Nanobody mutants against a GSKIP domain-containing protein from Unionidae

Target sequence: MDDEDNYSLKIEANEIVKEVSYSVNEVKVSEKLPKTKELVYLNICTKENVKLCVELSLQGYRVVSRNYDIIEEKMSESRFFETIYALLDTLSPGYRNTFSEALMMKLQGLQQQRAQKGEEST

Starting nanobody, numbered sequentially along the chain: QVQLVESGGGLVQAGGSLRLSCAASGYTDGLVFMGWYRQAPGKERELVAGIIIIFGSLYYADSVKGRFTISRDNAKNTVYLQMNSLKPEDTAVYYCAAIRLSNMDYAYWGQGTQVTVSS

A model of the two together, with the target as the first chain:
């Protein structure tokens, strides 16, 4: 198995990319910074066009710089967040609204659809 | 996938109350939304109330604000709709719906529970 083993923080990082892509301008796993089972970095550009490099470790999520692929030593005192959602909700004023608006459009669209037969939920 | 089971429907006089439950089972990790739609005969399906799970944000249709309360238990796989001050216009089949974050283009539906409000 290569360094992208499927049961580690690497897998969690890939799921995070999918989960937040609706509410940020860009999110990718850093290919320049260390990527191990216990340490991954994410590059995120918020809807406000703020770039962040976020450390994902066993301690949680921490901003390590306001640039892609860079770890700034003075940011070593930044707080850890338990989830990426808490981090983005704190640092991106429009994150919650953008996500909620996208979801509400989907939910309103379901008002026009008939109940689908063959759906696996029942 | 995800299975949704509604309960709590029935017949009630106007002014009365009912409490609907929706229990989710299966692959429930990553649910971003759980909520209730209703459909009366001859009408379009209407979003009644819902919870955006990751933020705890609540939605209510204008027609039910102040009368209906949606809540989710601490186990996170069951939502409730407390319906007070019921009116004949609330008569409908109530459907639980859920959406997973990983595929927001796909909605899971329960089979529905009938609520009938008599004059």
């Amino acid at each position: 198995m290569d360094d992208e083993d499927n049961y580690s923080l690497k897998i969690e990082a890939n799921e995070i990319v999918k989960e937040v892509s609706y509410s940020v301008n860009e999110v990718k796993v850093s290919e320049k910074l260390p990527k191990t089972k216990e340490l991954v970095y994410l590059n995120i550009c918020t809807k406000e066009n703020v770039k962040l490099c976020v450390e994902l470790s066993l301690q949680g999520y921490r901003v390590v710089s306001r640039n892609y692929d860079i770890i700034e030593e003075k940011m070593s005192e930044s707080r850890f967040f338990e989830t990426i959602y808490a981090l983005l909700d704190t640092l991106s004023p429009g994150y919650r609204n953008t996500f909620s608006e996208a979801l509400m459009m989907k939910l309103q669209g379901l008002q026009q659809q008939r109940a689908q037969k063959g759906e696996e939920s029942t | 996938q995800v299975q949704l089971v509604e309960s709590g429907g029935g017949l009630v006089q106007a002014g009365g109350s009912l409490r609907l439950s929706c229990a989710a089972s299966g692959y429930t990790d990553g649910l971003v939304f759980m909520g209730w739609y209703r459909q009366a005969p001859g009408k379009e399906r209407e979003l009644v109330a819902g919870i955006i799970i990751i933020f705890g944000s609540l939605y209510y249709a204008d027609s039910v604000k102040g009368r209906f309360t949606i809540s989710r238990d601490n186990a996170k796989n069951t939502v409730y709709l407390q319906m007070n001050s019921l009116k004949p216009e609330d008569t409908a089949v109530y459907y639980c719906a859920a959406i997973r974050l990983s595929n927001m283009d796909y909605a899971y539906w329960g089979q529905g529970t009938q609520v009938t409000v008599s004059s």

All structures and binding effects here come from computation, not measurement.

1. Problem: What do Leu101→Lys and Met104→Trp do together in the binder's CDR3? Solution: The mutant is predicted to bind worse, so the starting design remains the baseline. Leu101 originally lies against target Glu19, Tyr85 and Phe99, and Met104 against target Tyr22 and Leu103. The mutant cannot be placed reliably, so contacts cannot explain the loss.

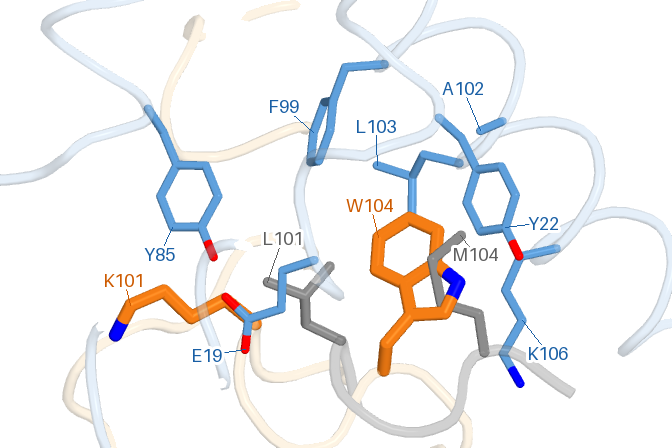
Leu101→Lys and Met104→Trp near target Glu19, Tyr22 and Phe99, with old side chains gray, new ones orange and target residues blue. Dashes in these pictures mark polar contacts in a single prediction; some don't hold up in repeat predictions, and the text doesn't count them.

2. Problem: What if Met104→Trp is paired with Ile99→Val, also in CDR3? Solution: Predicted affinity is about unchanged, and neither mutation is kept. Trp104 retains methionine's partners, adds target Phe99, Ala102 and Lys106, and forms a backbone hydrogen bond to Tyr22. Binder position 99 stays marginal, while framework Trp109 loses target Leu110, perhaps offsetting the gains.

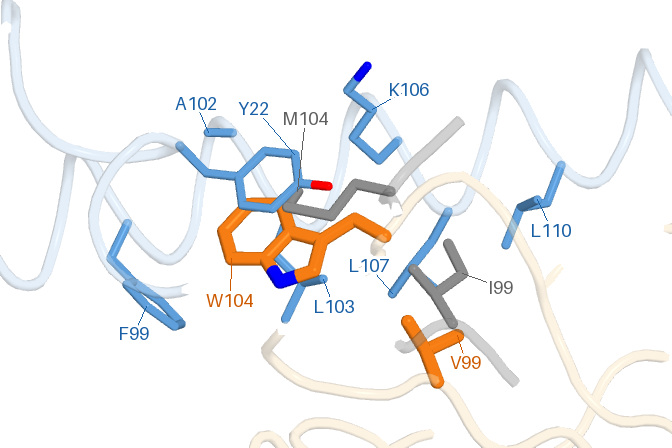
Ile99→Val and Met104→Trp with target Tyr22, Phe99, Leu103 and Leu107.

3. Problem: How does Met104→Trp fare alongside Val32→Ala in CDR1? Solution: The modelled interaction gets stronger, and this mutant becomes the baseline. Trp104 again spreads across the target patch around Tyr22 and Leu103. Ala32 only grazes target Phe99, which valine touched fully, but binder Ile52 now reaches that ring and binder Ile99 meets target Leu103 and Leu107. The smaller residue may let its neighbors settle, though neither mutation is tested alone.

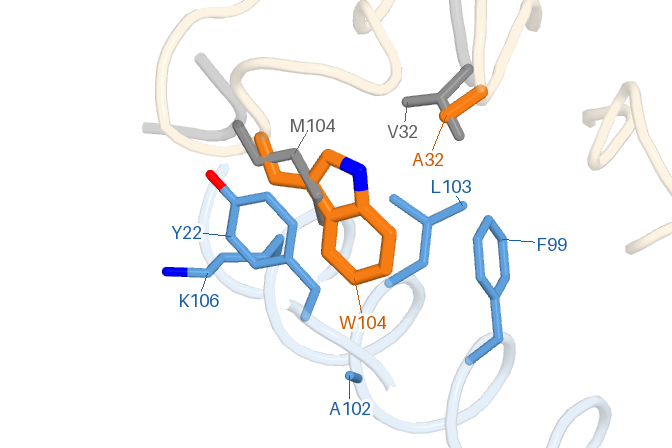
Val32→Ala and Met104→Trp with target Tyr22, Phe99 and Leu103.

4. Problem: What follows from Phe55→Tyr in the binder's CDR2? Solution: Predicted affinity decreases, so Phe55 stays. Phenylalanine nestles among target Asp89, Tyr95, Arg96 and Phe99. Tyrosine adds a hydrogen bond to Asp89 but loses Tyr95. The new bond may not repay the lost aromatic contact and the cost of taking a hydroxyl out of water.

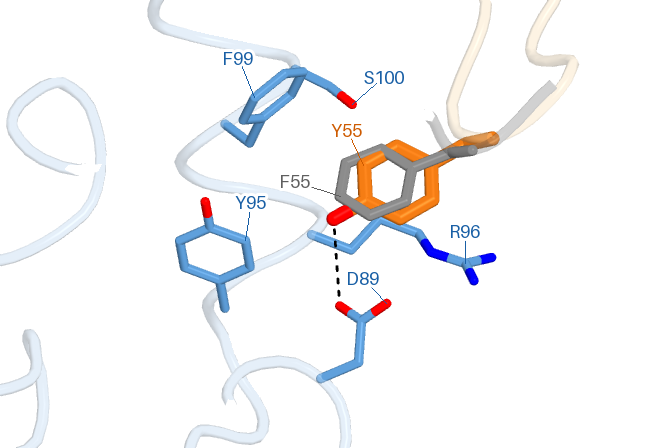
Phe55→Tyr with target Asp89, Tyr95, Arg96 and Phe99.

5. Problem: What about Phe33→Leu in CDR1 with Phe55→Met in CDR2? Solution: This mutant is predicted to bind far worse and is discarded. In the baseline, Phe33 rests on target Leu107 and Phe55 fills the site around target Tyr95. No dependable pose emerges without them. Flat rings may matter here more than hydrophobicity alone, but the two effects cannot be separated.

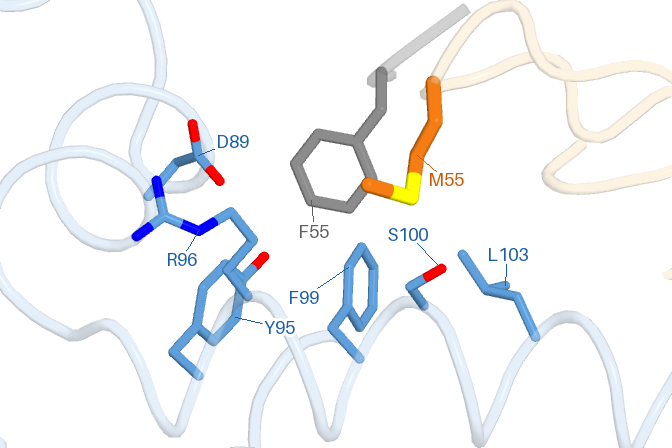
Phe55→Met with target Asp89, Tyr95, Arg96 and Phe99.

6. Problem: How do the CDR3 mutations Ser102→Gly and Asn103→Ile affect the design? Solution: The modelled interaction gets weaker, and the baseline stands. Ser102 skims target Glu15, Lys18, Glu19 and Tyr22, and glycine skims all but Glu15. Ile103 lacks even asparagine's faint contact with Tyr22, and binder Phe55 loses target Asp89. A looser loop or an exposed hydrophobic side chain could be responsible.

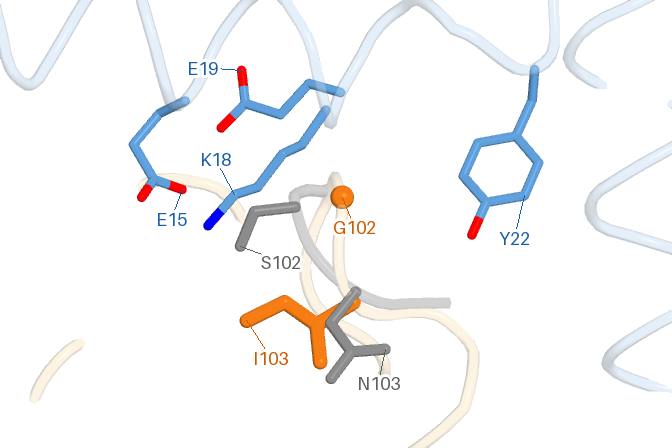
Ser102→Gly and Asn103→Ile near target Glu15, Lys18, Glu19 and Tyr22.

7. Problem: What does Ser102→Thr do alone in CDR3? Solution: Predicted affinity holds about level, so serine stays. Threonine keeps the hydroxyl and adds a methyl group, turning glancing contacts with target Lys18 and Glu19 into steady ones. That closer fit is apparently too little by itself.

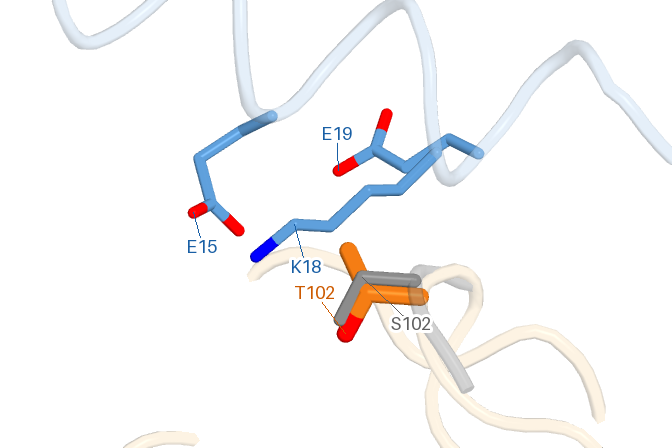
Ser102→Thr with target Glu15, Lys18 and Glu19.

8. Problem: What happens when Leu101→Lys joins Ser102→Thr? Solution: The mutant is predicted to bind better, and both mutations enter the baseline. Lys101 gives up leucine's contacts with target Tyr85 and Phe99 but stays against Glu19. Thr102 again meets target Lys18 and Glu19, and binder Asp105 gains a hydrogen bond to target Tyr22. Since threonine alone is neutral, lysine appears to tip the balance. Its charge may suit Glu19, although no salt bridge is modelled and the same mutation accompanies a loss in mutant 1, where its neighbors differ.

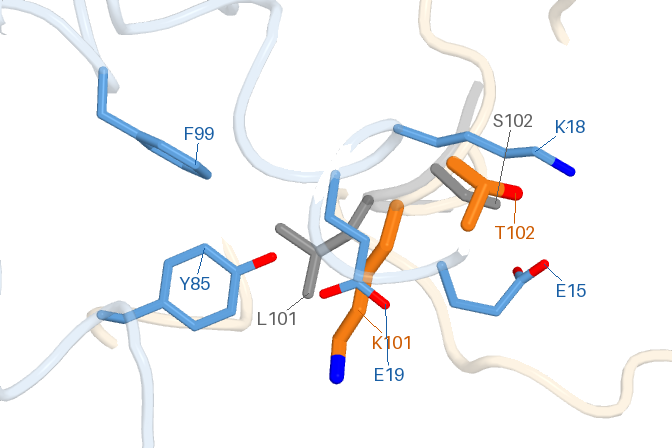
Leu101→Lys and Ser102→Thr with target Lys18, Glu19, Tyr85 and Phe99.

9. Problem: What is the effect of Asp105→Pro in CDR3? Solution: Predicted affinity decreases sharply, and Asp105 is retained. Aspartate forms a salt bridge with target Lys106, a hydrogen bond to Tyr22 and a backbone hydrogen bond with Ser121. The mutant has no trustworthy pose. Proline lacks both the carboxylate and a backbone NH, and it restricts the loop, any of which could matter.

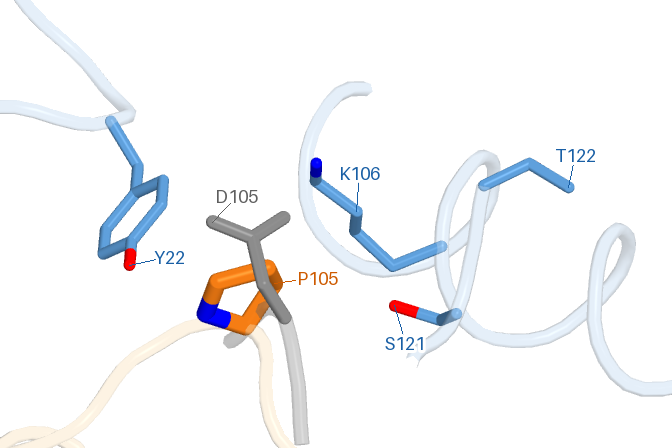
Asp105→Pro laid onto the baseline's pose, with target Tyr22, Lys106 and Ser121.

10. Problem: How does the binder respond to Phe55→Leu in CDR2 and Ala107→Ser in CDR3? Solution: The modelled interaction gets much weaker, and both are dropped. Leu55 keeps target Phe99 and adds Ser100 but loses Asp89, Tyr95 and Arg96. Ser107, like alanine, touches target Leu110. The binder shifts, and Trp104 loses its hydrogen bond to target Tyr22. The missing ring is a plausible cause, though serine may contribute.

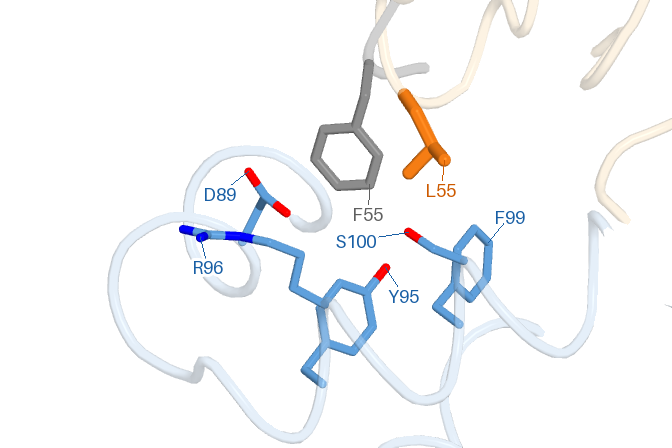
Phe55→Leu with target Asp89, Tyr95, Arg96, Phe99 and Ser100.

11. Problem: What comes of Ile52→Glu in CDR2? Solution: Predicted affinity increases, making this the new baseline. Glutamate keeps isoleucine's contacts with target Phe99 and Leu103, presumably through its methylene groups, but loses Ser100. Binder Phe55 gains target Tyr85, while binder Ile99 loses target Leu107. The carboxylate has no evident partner, so the contacts do not fully explain the gain.

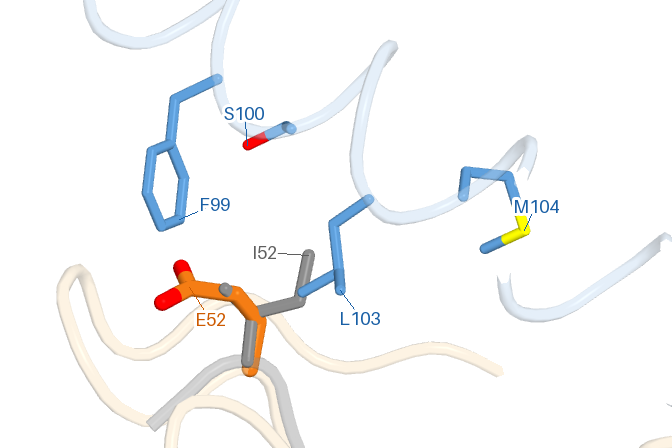
Ile52→Glu with target Phe99, Ser100 and Leu103.

12. Problem: And Ile54→Asp, two residues along in CDR2? Solution: The mutant is far inferior by the score, so Ile54 remains. Isoleucine lies against the rings of target Tyr85 and Phe99, whereas aspartate only brushes Tyr85. Binder Phe55 also loses Tyr85, and binder Asp105 its bond to target Tyr22. A short, charged side chain probably suits this aromatic surface poorly.

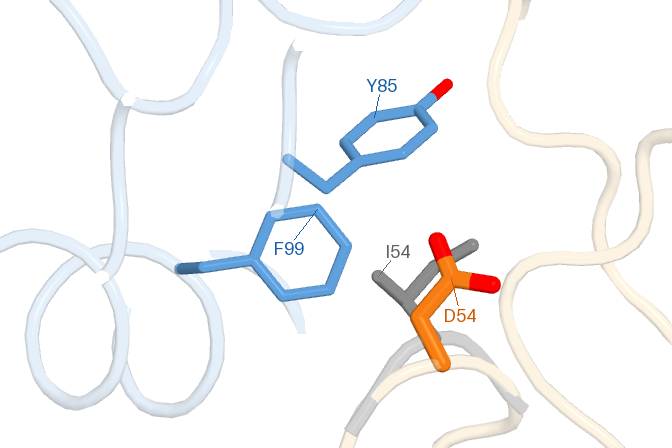
Ile54→Asp with target Tyr85 and Phe99.

13. Problem: What results from Phe55→Arg in CDR2 with Asp105→Pro in CDR3? Solution: The mutant is predicted to bind much worse and is set aside. Arg55 trades the ring's whole site for a hydrogen bond to target Ser100. Pro105 touches target Lys106 and bonds to it through the backbone, but the salt bridge and Tyr22 bond are gone. The pose moves, and binder Ile54 and Lys101 lose their partners. Proline alone is costly in mutant 9, so arginine's share is unclear.

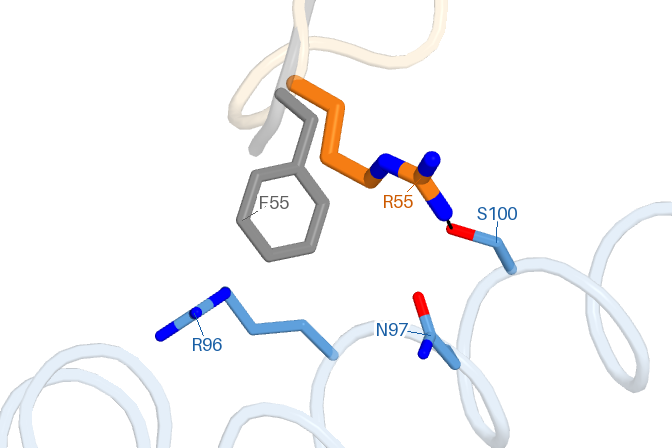
Phe55→Arg near target Arg96, Asn97 and Ser100, with the old binder laid onto the new pose.

14. Problem: How do Lys101→Phe and Trp104→Phe play out in CDR3? Solution: Predicted affinity decreases steeply, leaving the baseline as it is. Phe101 keeps target Glu19 and adds Tyr85 and Phe99. Phe104 covers much of tryptophan's patch, but its backbone bond goes to target Lys106 instead of Tyr22. Binder Asp105 loses both its salt bridge and its Tyr22 bond. The added nonpolar contact seems a poor exchange for this polar network.

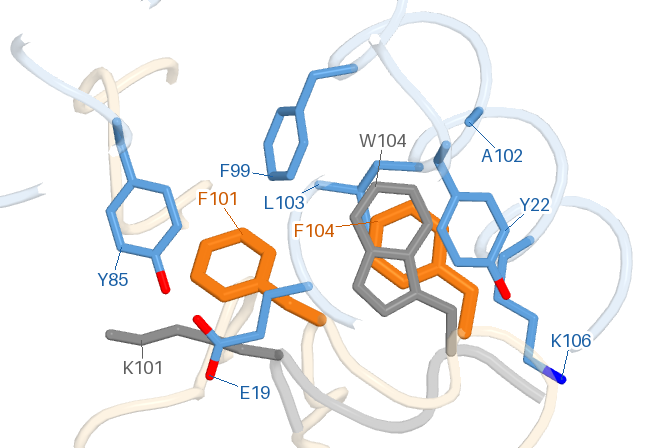
Lys101→Phe and Trp104→Phe with target Glu19, Tyr22, Tyr85, Phe99 and Lys106.

15. Problem: What do Ile54→Pro in CDR2 and Thr102→Ser in CDR3 do together? Solution: The modelled interaction gets far weaker, and neither is adopted. Pro54 still touches target Tyr85 and Phe99, while Ser102 loosens threonine's hold on target Lys18 and Glu19. Binder Asp105 loses its bond to target Tyr22. These changes hardly explain so large a drop. Proline may strain CDR2, or Lys101 may depend on Thr102.

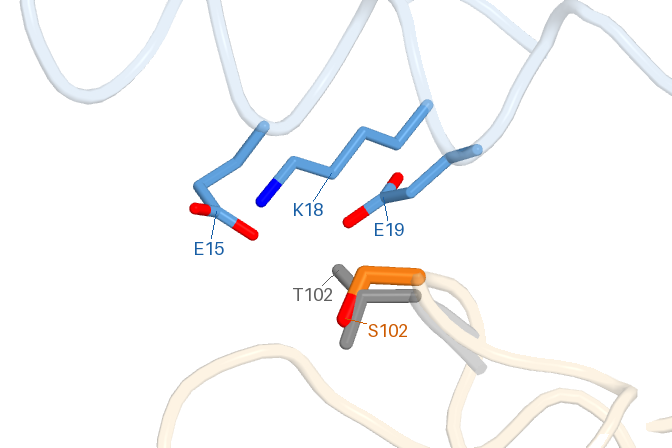
Thr102→Ser with target Glu15, Lys18 and Glu19.

The best design is mutant 11, carrying Val32→Ala, Ile52→Glu, Leu101→Lys, Ser102→Thr and Met104→Trp. It is predicted to bind far better than the starting nanobody, with a confidently modelled interface.

Final sequence: QVQLVESGGGLVQAGGSLRLSCAASGYTDGLAFMGWYRQAPGKERELVAGIEIIFGSLYYADSVKGRFTISRDNAKNTVYLQMNSLKPEDTAVYYCAAIRKTNWDYAYWGQGTQVTVSS

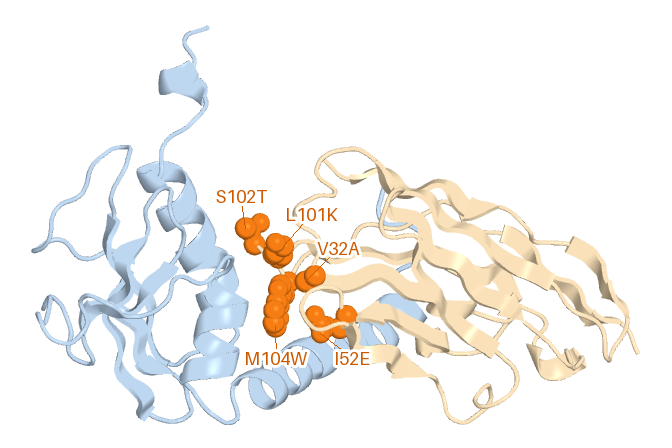
The final complex, with the target pale blue, the binder pale orange and the side chains that differ from the start as orange spheres.

Against this target, the predictions favor nonpolar cover for the helical surface around target Tyr85, Tyr95 and Phe99, supplied by binder Ile54 and Phe55, with glutamate nearby at binder position 52. In CDR3 they favor Trp104 across target Tyr22 and Leu103, together with a small Ala32 in CDR1. They also favor an acidic Asp105 facing target Lys106 and Tyr22, and the polar pair Lys101 and Thr102 beside target Lys18 and Glu19. Binder Phe33, Ala107 and framework residues Tyr37, Leu47 and Trp109 cover the target's Leu107 to Gln111 stretch, though none is tested alone.

The predictions argue against aspartate at binder position 54, proline at 105 and even an added hydroxyl at 55. Every other replacement of Phe55, proline at 54 and phenylalanines at 101 and 104 also fare poorly in the models, but only within double mutants.